A surface that mixes hydrophobic side chains, charges and exposed backbone is a chemical puzzle: a binder must cover the greasy parts while compensating polar groups for the water they lose. Here that surface is a set of helices and loops on the thiamine biosynthesis protein ThiS from Desulfitibacter, and the binder is an antibody Fv. All structures and binding outcomes below are computed, not measured.

Target: MLKIKLSLSGSLRHIYEDKQSEIVIEVQNPTTVRKLLCSIGINPIVVARVFVNGKCESKDYLIATDEEIVLLGPLAGG

Starting design: VH: QVQLVESGGGVVQPGRSLRLSCAASGFTFSDRVMHWVRQAPGKGLEWVALIGLSESYKYYSDSVKGRFTISRDNSKNTLYLQLKSLRPDDTAVYYCVGDELPGDNWLFAHWGQGTLVTVSS VL: DIQMTQSPSSLSASIGDRVTITCRASRHVYKIVNWYQHKPGRAPKLLIYEASRLQAGVPSRFSGSGSGTDFTFTISSLQPEDFATYYCQQSYSSRAAFGGGTKVDIK

Here is the predicted structure of the unmutated complex.
Amino acid sequence: MLKIKLSLSGSLRHIYEDKQSEIVIEVQNPTTVRKLLCSIGINPIVVARVFVNGKCESKDYLIATDEEIVLLGPLAGG
Amino acid sequence: QVQLVESGGGVVQPGRSLRLSCAASGFTFSDRVMHWVRQAPGKGLEWVALIGLSESYKYYSDSVKGRFTISRDNSKNTLYLQLKSLRPDDTAVYYCVGDELPGDNWLFAHWGQGTLVTVSS
Amino acid sequence: DIQMTQSPSSLSASIGDRVTITCRASRHVYKIVNWYQHKPGRAPKLLIYEASRLQAGVPSRFSGSGSGTDFTFTISSLQPEDFATYYCQQSYSSRAAFGGGTKVDIK
């Protein structure tokens, strides 16, 4: 059982106003960031950057341990 | 080939309950976000609900929130919609919809043929 | 919630005509807008995703464009099988929303 802490930052706070800004998710097996987003109803295309323990990673990063993940949405452009 | 087959529709009186099922095949069901979409007679498509890959994350349109429950049984490759406190304006064809996630984008790529729910007094 | 305002609600056209349908989102949705074809008695069919990308197996006479809030769907030369209702849809938020639809009828 993995416990993952997701933090929604930037424009994701506006897109997903009905979600908590920090979400704790339990998964039984290692999973990618992309799959984790789907599991909680976040369309992966709206996540522009992923930070795992302060380091920028891709959405294909495999989450295999208890981790803290920060998600940033796209920068607003007109 | 992906197949989604809805069942459980019928004619019911207002205030009653109904449970819709959607049998899925031809893909890894547990990897897909699932949705219900409905169309009332003479109206457009209306998104009703989604369920993430786990049972913990469910979202509803305001028109059904508190009355409908989406659920899934990944061991049976089956999506459900429990309809409670039905009203005449819930009359619609209900479609089971499977997401496809090639890369990053949610697509409503796979649709069933629909099941008709008629709520009439 | 993000509303999708689609216009026109209906149109009449002849085989060979160019058909243009527009959709406006109430909030910025980047390019995360999809287009569907729906014929009576059948399931809706995905045609265009990410505003402009053609789904596999969809004829090239279908196209889309736009970003932000304003989106356009075009059929370059209408064929007999294209008489249907067309819907835009944003999938940017979890609470996806469809436009009201555009019925394309034979003139």

H: and L: mark the antibody's heavy and light chains, and residues without a prefix are the target's. Numbering is sequential along each chain. The baseline is the best design so far, initially the starting one.

## Design 1

Q: What follows from H:Asp104 to Ile, H:Asn105 to Ala and L:Arg27 to Trp?

A: Predicted binding is weaker. In the baseline, H:Asp104 forms salt bridges with Arg34 and Lys59 and joins H:Asn105 against Ile45, while L:Arg27 grazes His14 and Ile15. The variant cannot be placed reliably, so the cause is unclear.

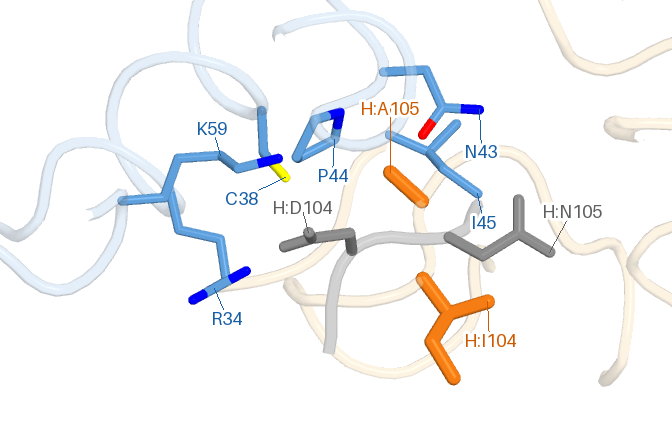
H:Asp104 to Ile and H:Asn105 to Ala are overlaid on the baseline pose near Arg34, Ile45 and Lys59, with old side chains gray, new ones orange and target residues blue. Here and below, any dashes link polar atoms that lie close in one sampled model; some don't hold up in repeat predictions, and the text doesn't count them.

## Design 2

Q: How do H:Asp31 to Gln, H:Leu101 to Asp, L:Tyr30 to Leu and L:Tyr92 to Gly fare?

A: They are expected to hurt greatly. No dependable structure emerges, but plausible costs include the H:Asp31 salt bridge to Lys35 and the aromatic cover over Pro74, Ile15 and Val46.

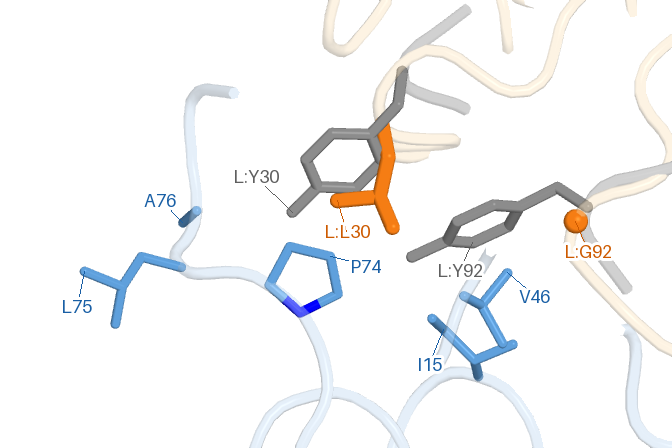
L:Tyr92 to Gly and L:Tyr30 to Leu appear with Ile15, Val46 and Pro74.

## Design 3

Q: What about H:Asp104 to Tyr, H:Trp106 to Asn and L:Ser94 to Thr?

A: The set is computed to be strongly unfavorable, and its pose is uncertain. H:Trp106 in the baseline lies across Gly41, Ile42 and Asn43. A small amide probably cannot replace that broad ring, though its effect is not isolated.

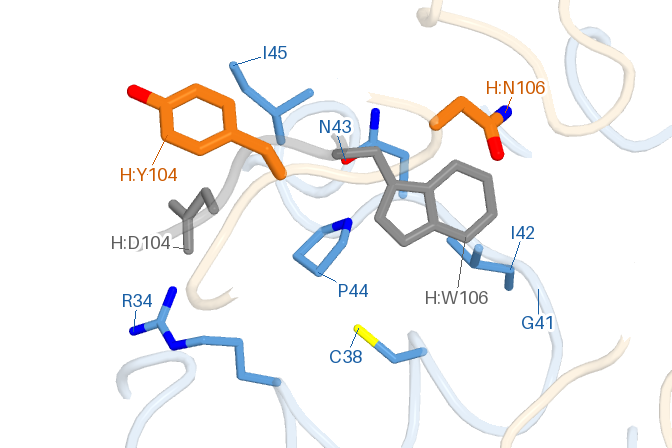
H:Asp104 to Tyr and H:Trp106 to Asn are overlaid on the baseline pose beside Gly41 through Ile45.

## Design 4

Q: What comes of H:Leu53 to Asp, H:Ser54 to Thr, H:Gly103 to Ala and L:Tyr30 to Met?

A: Predicted binding weakens, with no trustworthy pose. H:Leu53 ordinarily rests against Cys38 and Ser39, where burying a carboxylate may be costly. Methionine also lacks the hydroxyl that L:Tyr30 can offer the Leu75 backbone.

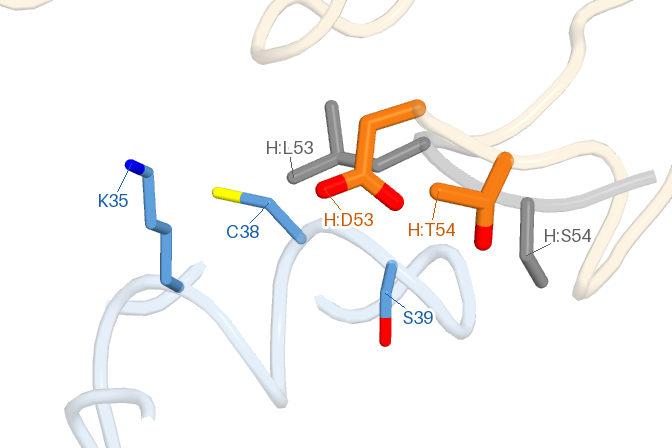
H:Leu53 to Asp and H:Ser54 to Thr are overlaid on the baseline pose near Cys38 and Ser39.

## Design 5

Q: What is the effect of H:Asp31 to Tyr, H:Tyr57 to Met and L:Tyr92 to His?

A: Predicted binding is much weaker. The substitutions remove the charge paired with Lys35 and alter the side chains meeting Ile40, Ile15 and Val46. Without a reliable pose, the blame cannot be divided.

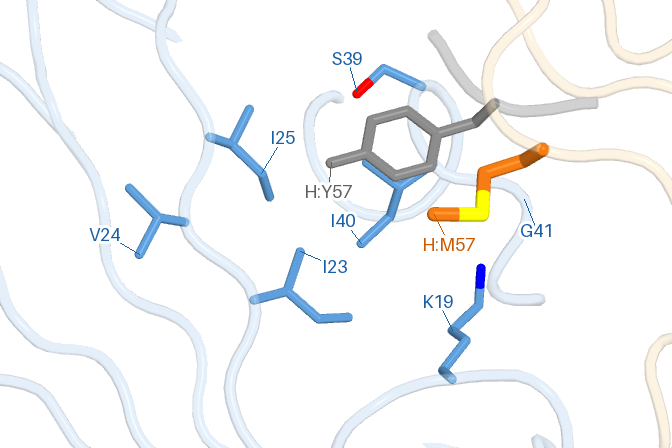
H:Tyr57 to Met is shown with Lys19, Ile40 and Gly41.

## Design 6

Q: Do H:Leu101 to Phe, L:Ser91 to Asp and L:Ala96 to Ser help or hurt?

A: They are expected to hurt. In the baseline, H:Leu101 touches Cys38 and Pro44, and the L:Ser91 backbone hydrogen-bonds to Asn43. Added bulk or charge may fit poorly there, but the new arrangement is too uncertain to tell.

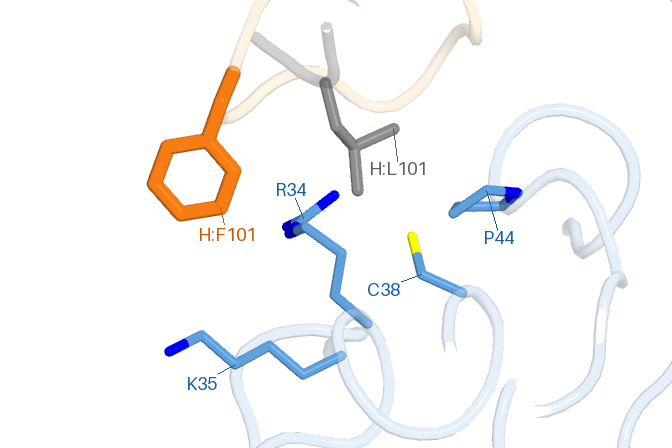
H:Leu101 to Phe appears with Arg34, Cys38 and Pro44.

## Design 7

Q: What follows from H:Tyr59 to Thr, H:Pro102 to Tyr and H:Gly103 to Pro?

A: Predicted binding is stronger, and this becomes the baseline. The contacts hardly explain it: the H:Tyr59 hydrogen bonds to Lys19 and the Ile40 backbone vanish, and none of the new residues touches the target steadily. H:Tyr57 gains Gly41, and H:Trp106 replaces H:Leu101 against Cys38. Proline may help by stiffening CDR-H3.

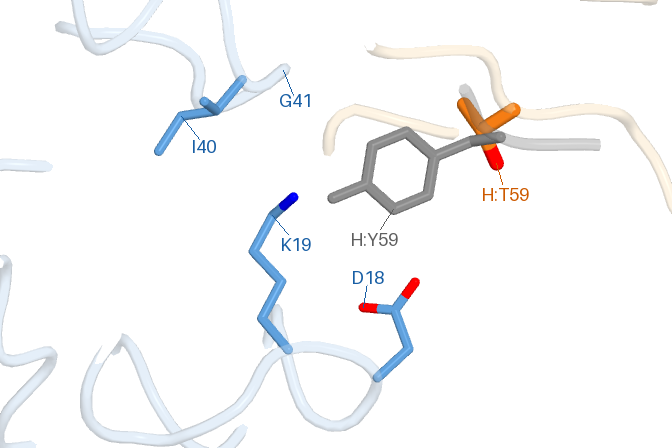
H:Tyr59 to Thr is shown with Lys19, Ile40 and Gly41.

## Design 8

Q: What happens with H:Thr59 to Tyr alone?

A: The reversal is computed to be unfavorable, so threonine stays. Tyrosine recovers its hydrogen bonds to Lys19 and the Ile40 backbone, while H:Tyr57 leaves Gly41. Those bonds may not repay the cost of displacing water and accommodating the ring.

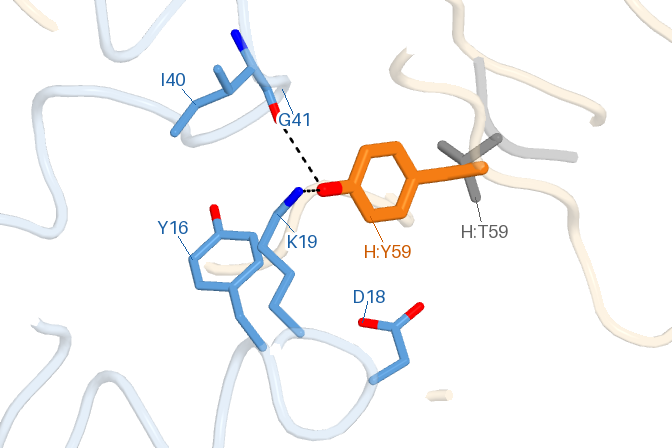
H:Thr59 to Tyr appears with Lys19, Ile40 and Gly41.

## Design 9

Q: How do H:Ser54 to Leu, H:Ala109 to Val, L:Ser91 to Thr and L:Ser93 to Asn fare?

A: They are expected to help greatly, and all enter the baseline. Unlike the serine, H:Leu54 nestles against Ser39 and bonds to it backbone to backbone, while H:Leu53 gains similar bonds with Cys38 and Ser39. L:Thr91 adds a hydrogen bond to Asn43, L:Asn93 meets Ile15, and H:Val109 makes no lasting contact. Satisfying the helix's exposed backbone is a plausible benefit, but no substitution earns sole credit.

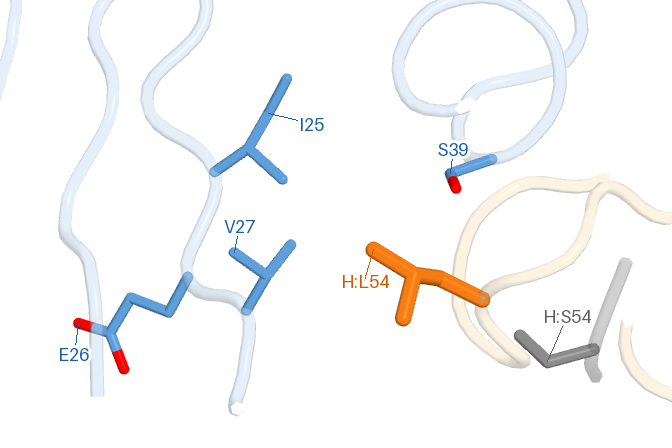
H:Ser54 to Leu is shown with Ile25, Val27 and Ser39.

## Design 10

Q: What about H:Trp106 to Arg, L:Tyr30 to Ser and L:Asn93 to Ser?

A: Predicted binding is far weaker. Arginine hydrogen-bonds to the Gly41 and Ile42 backbone but gives up the ring's packing against Ile42 and Pro44. L:Ser30 loses Pro74 and Leu75, L:Ser93 only brushes Ile15, and H:Leu53 loses its backbone bonds. The new polar contacts apparently cannot offset all this.

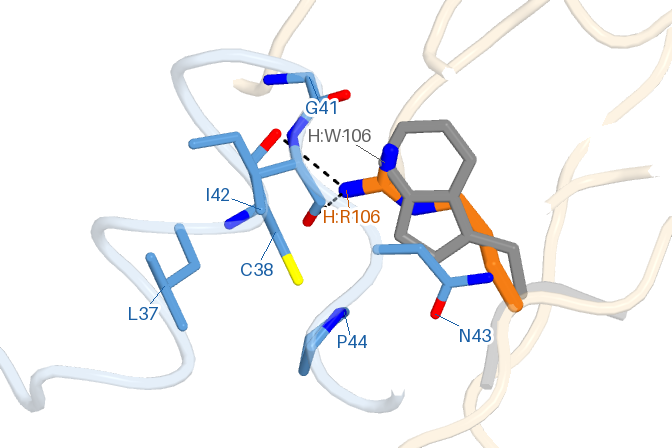
H:Trp106 to Arg appears with Gly41 through Pro44.

## Design 11

Q: What does H:Gly52 to Ala do?

A: It is computed to be favorable and joins the baseline. Glycine only skims Cys38, Ser39 and Gly41, whereas alanine sits against Ser39 and Ile40. The methyl group probably fills a small gap, outweighing the loss of the H:Leu53 backbone bond to Ser39.

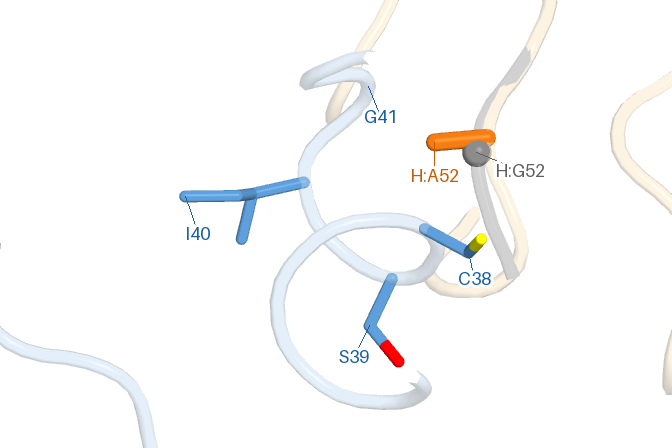
H:Gly52 to Ala is shown with Cys38 through Gly41.

## Design 12

Q: What comes of H:Trp106 to Ser, L:Ile32 to Tyr and L:Thr91 to Asn?

A: The combination is expected to hurt. Tryptophan spans Gly41 through Pro44, while serine scarcely reaches Asn43. L:Asn91 keeps the backbone bond to Asn43, and L:Tyr32 gains Val46 as L:Tyr92 loses it. The missing indole is the likeliest cost.

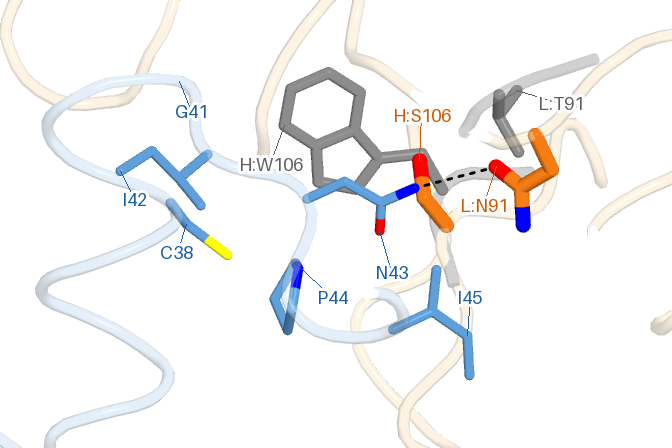
H:Trp106 to Ser and L:Thr91 to Asn appear with Gly41 through Ile45.

## Design 13

Q: What is the effect of H:Asp31 to Asn, H:Leu54 to Ile and H:Asn105 to Phe?

A: Weaker binding is predicted. H:Ile54 preserves the Ser39 contacts, but the Lys35 salt bridge becomes a hydrogen bond, and both H:Phe105 and the H:Trp106 backbone lack the earlier bonds to Asn43. These polar losses may account for the result.

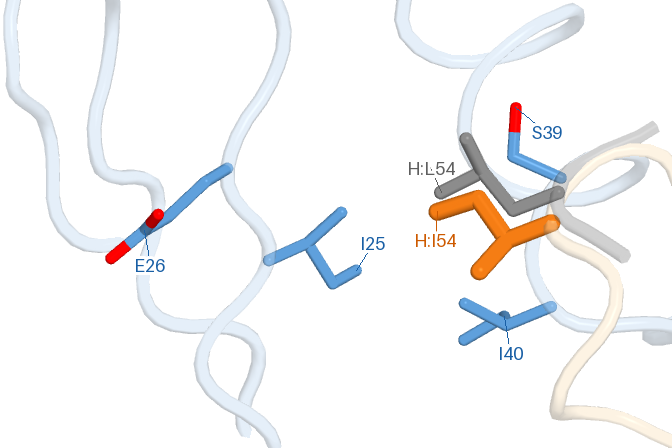
H:Leu54 to Ile is shown with Ile25, Ser39 and Ile40.

## Design 14

Q: Do H:Ala52 to Leu, H:Leu54 to Tyr, L:Arg27 to Ser and L:Ile32 to Val help or hurt?

A: They are computed to be very unfavorable, and no reliable placement results. Larger side chains may crowd CDR-H2 against Ser39 and Ile40, where alanine fits, and valine may reach Ile45 less well.

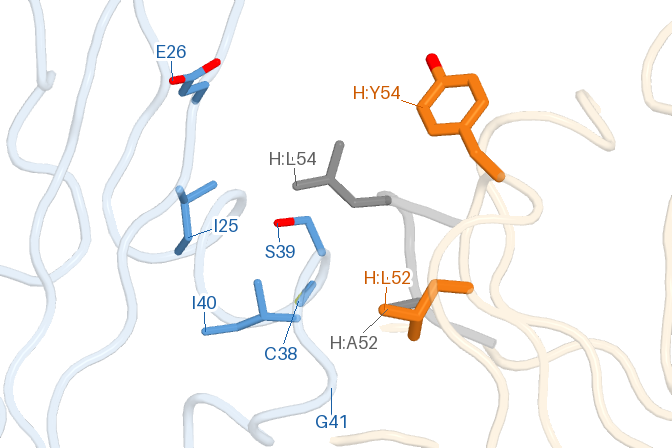
H:Ala52 to Leu and H:Leu54 to Tyr appear with Ser39 and Ile40.

## Design 15

Q: What happens with H:Asp104 to Tyr alone?

A: Predicted binding is about the same, and the baseline stands. Tyrosine still touches Ile45 but loses the backbone bond to it and the salt bridges to Arg34 and Lys59. Either these contribute little overall, or new H:Asn105 contacts with Cys38 and Pro44 compensate.

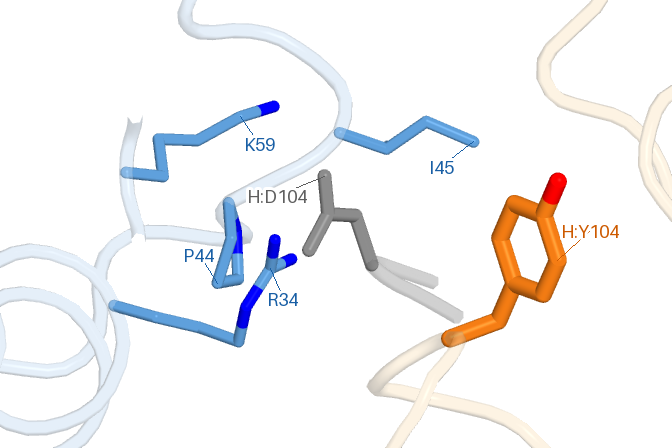
H:Asp104 to Tyr is shown with Arg34, Ile45 and Lys59.

## Design 16

Q: What follows from L:Ile32 to Phe, L:Tyr92 to Glu and L:Asn93 to Ser?

A: Together they are expected to hurt. L:Phe32 adds contact with Val46, L:Glu92 keeps Ile15 but loses Val46, and L:Ser93 stays peripheral. A carboxylate beside hydrophobic Ile15 may be the penalty.

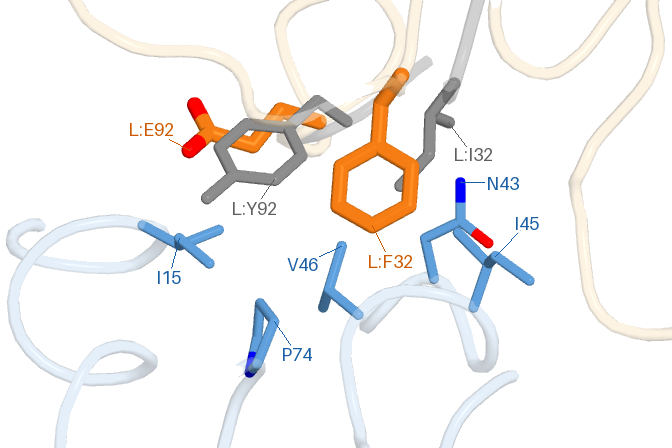
L:Tyr92 to Glu and L:Ile32 to Phe appear with Ile15, Ile45 and Val46.

## Design 17

Q: How do H:Leu101 to His, H:Asp104 to Glu and L:Tyr92 to His fare?

A: Predicted binding is stronger, and all are kept. H:His101 withdraws from Arg34, Cys38 and Pro44, H:Glu104 touches Ile45 without the salt bridges, and L:His92 retains Ile15 but not Val46. H:Asn105 shifts to Pro44, L:Tyr30 gains Ile15, and CDR-H3 loses its hydrogen bonds to Asn43. Being mostly losses, these changes leave the gain unexplained.

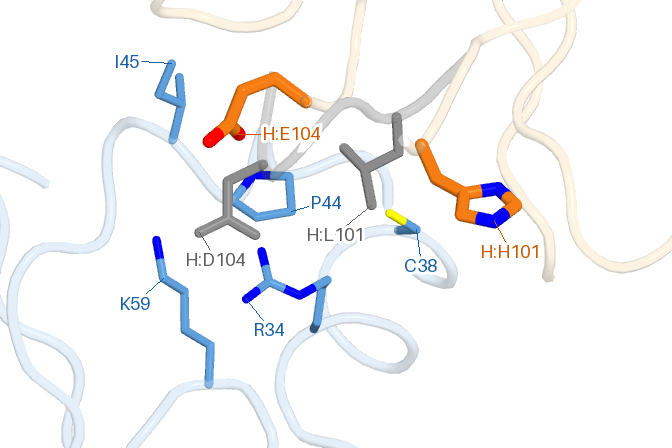
H:Asp104 to Glu and H:Leu101 to His are shown with Arg34, Pro44, Ile45 and Lys59.

## What the predictions favor

Design 17 is the best overall, with a confidently modelled interface and much stronger predicted binding than the start.

Final design: VH: QVQLVESGGGVVQPGRSLRLSCAASGFTFSDRVMHWVRQAPGKGLEWVALIALLESYKTYSDSVKGRFTISRDNSKNTLYLQLKSLRPDDTAVYYCVGDEHYPENWLFVHWGQGTLVTVSS VL: DIQMTQSPSSLSASIGDRVTITCRASRHVYKIVNWYQHKPGRAPKLLIYEASRLQAGVPSRFSGSGSGTDFTFTISSLQPEDFATYYCQQTHNSRAAFGGGTKVDIK

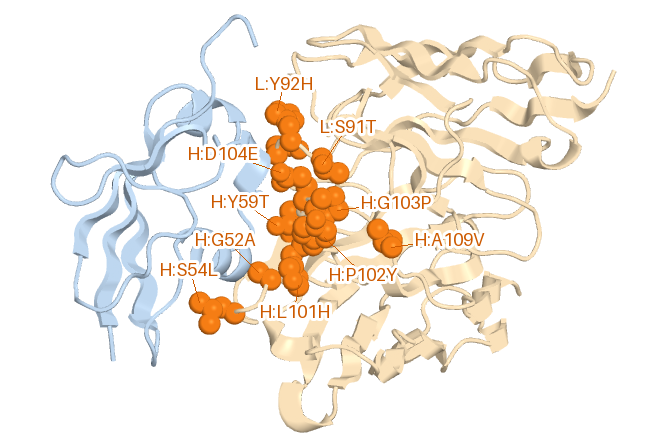
The whole final complex shows the target in pale blue and the binder in pale orange, with side chains that differ from the start as orange spheres.

The predictions favor a close fit along Cys38 through Ile45. In CDR-H2, that means small H:Ala52 against Ser39 and Ile40, followed by aliphatic H:Leu53 and H:Leu54, whose backbones bond to the helix. The broad ring of H:Trp106 covers Gly41 through Pro44, L:Thr91 bonds to Asn43, and L:Ile32 meets Ile45. Around this center, the favored designs keep acidic H:Asp31 at Lys35, aromatic L:Tyr30 at Pro74, and a ring, L:Tyr92 or L:His92, at Ile15.

The salt bridges to Arg34 and Lys59 appear dispensable, and H:Thr59 is preferred to tyrosine despite touching less. The predictions disfavor replacing H:Trp106, H:Asp31 or L:Tyr30, adding bulk at H:Ala52, and putting acids in place of H:Leu53 or L:Tyr92, although these cautions all come from designs with several substitutions.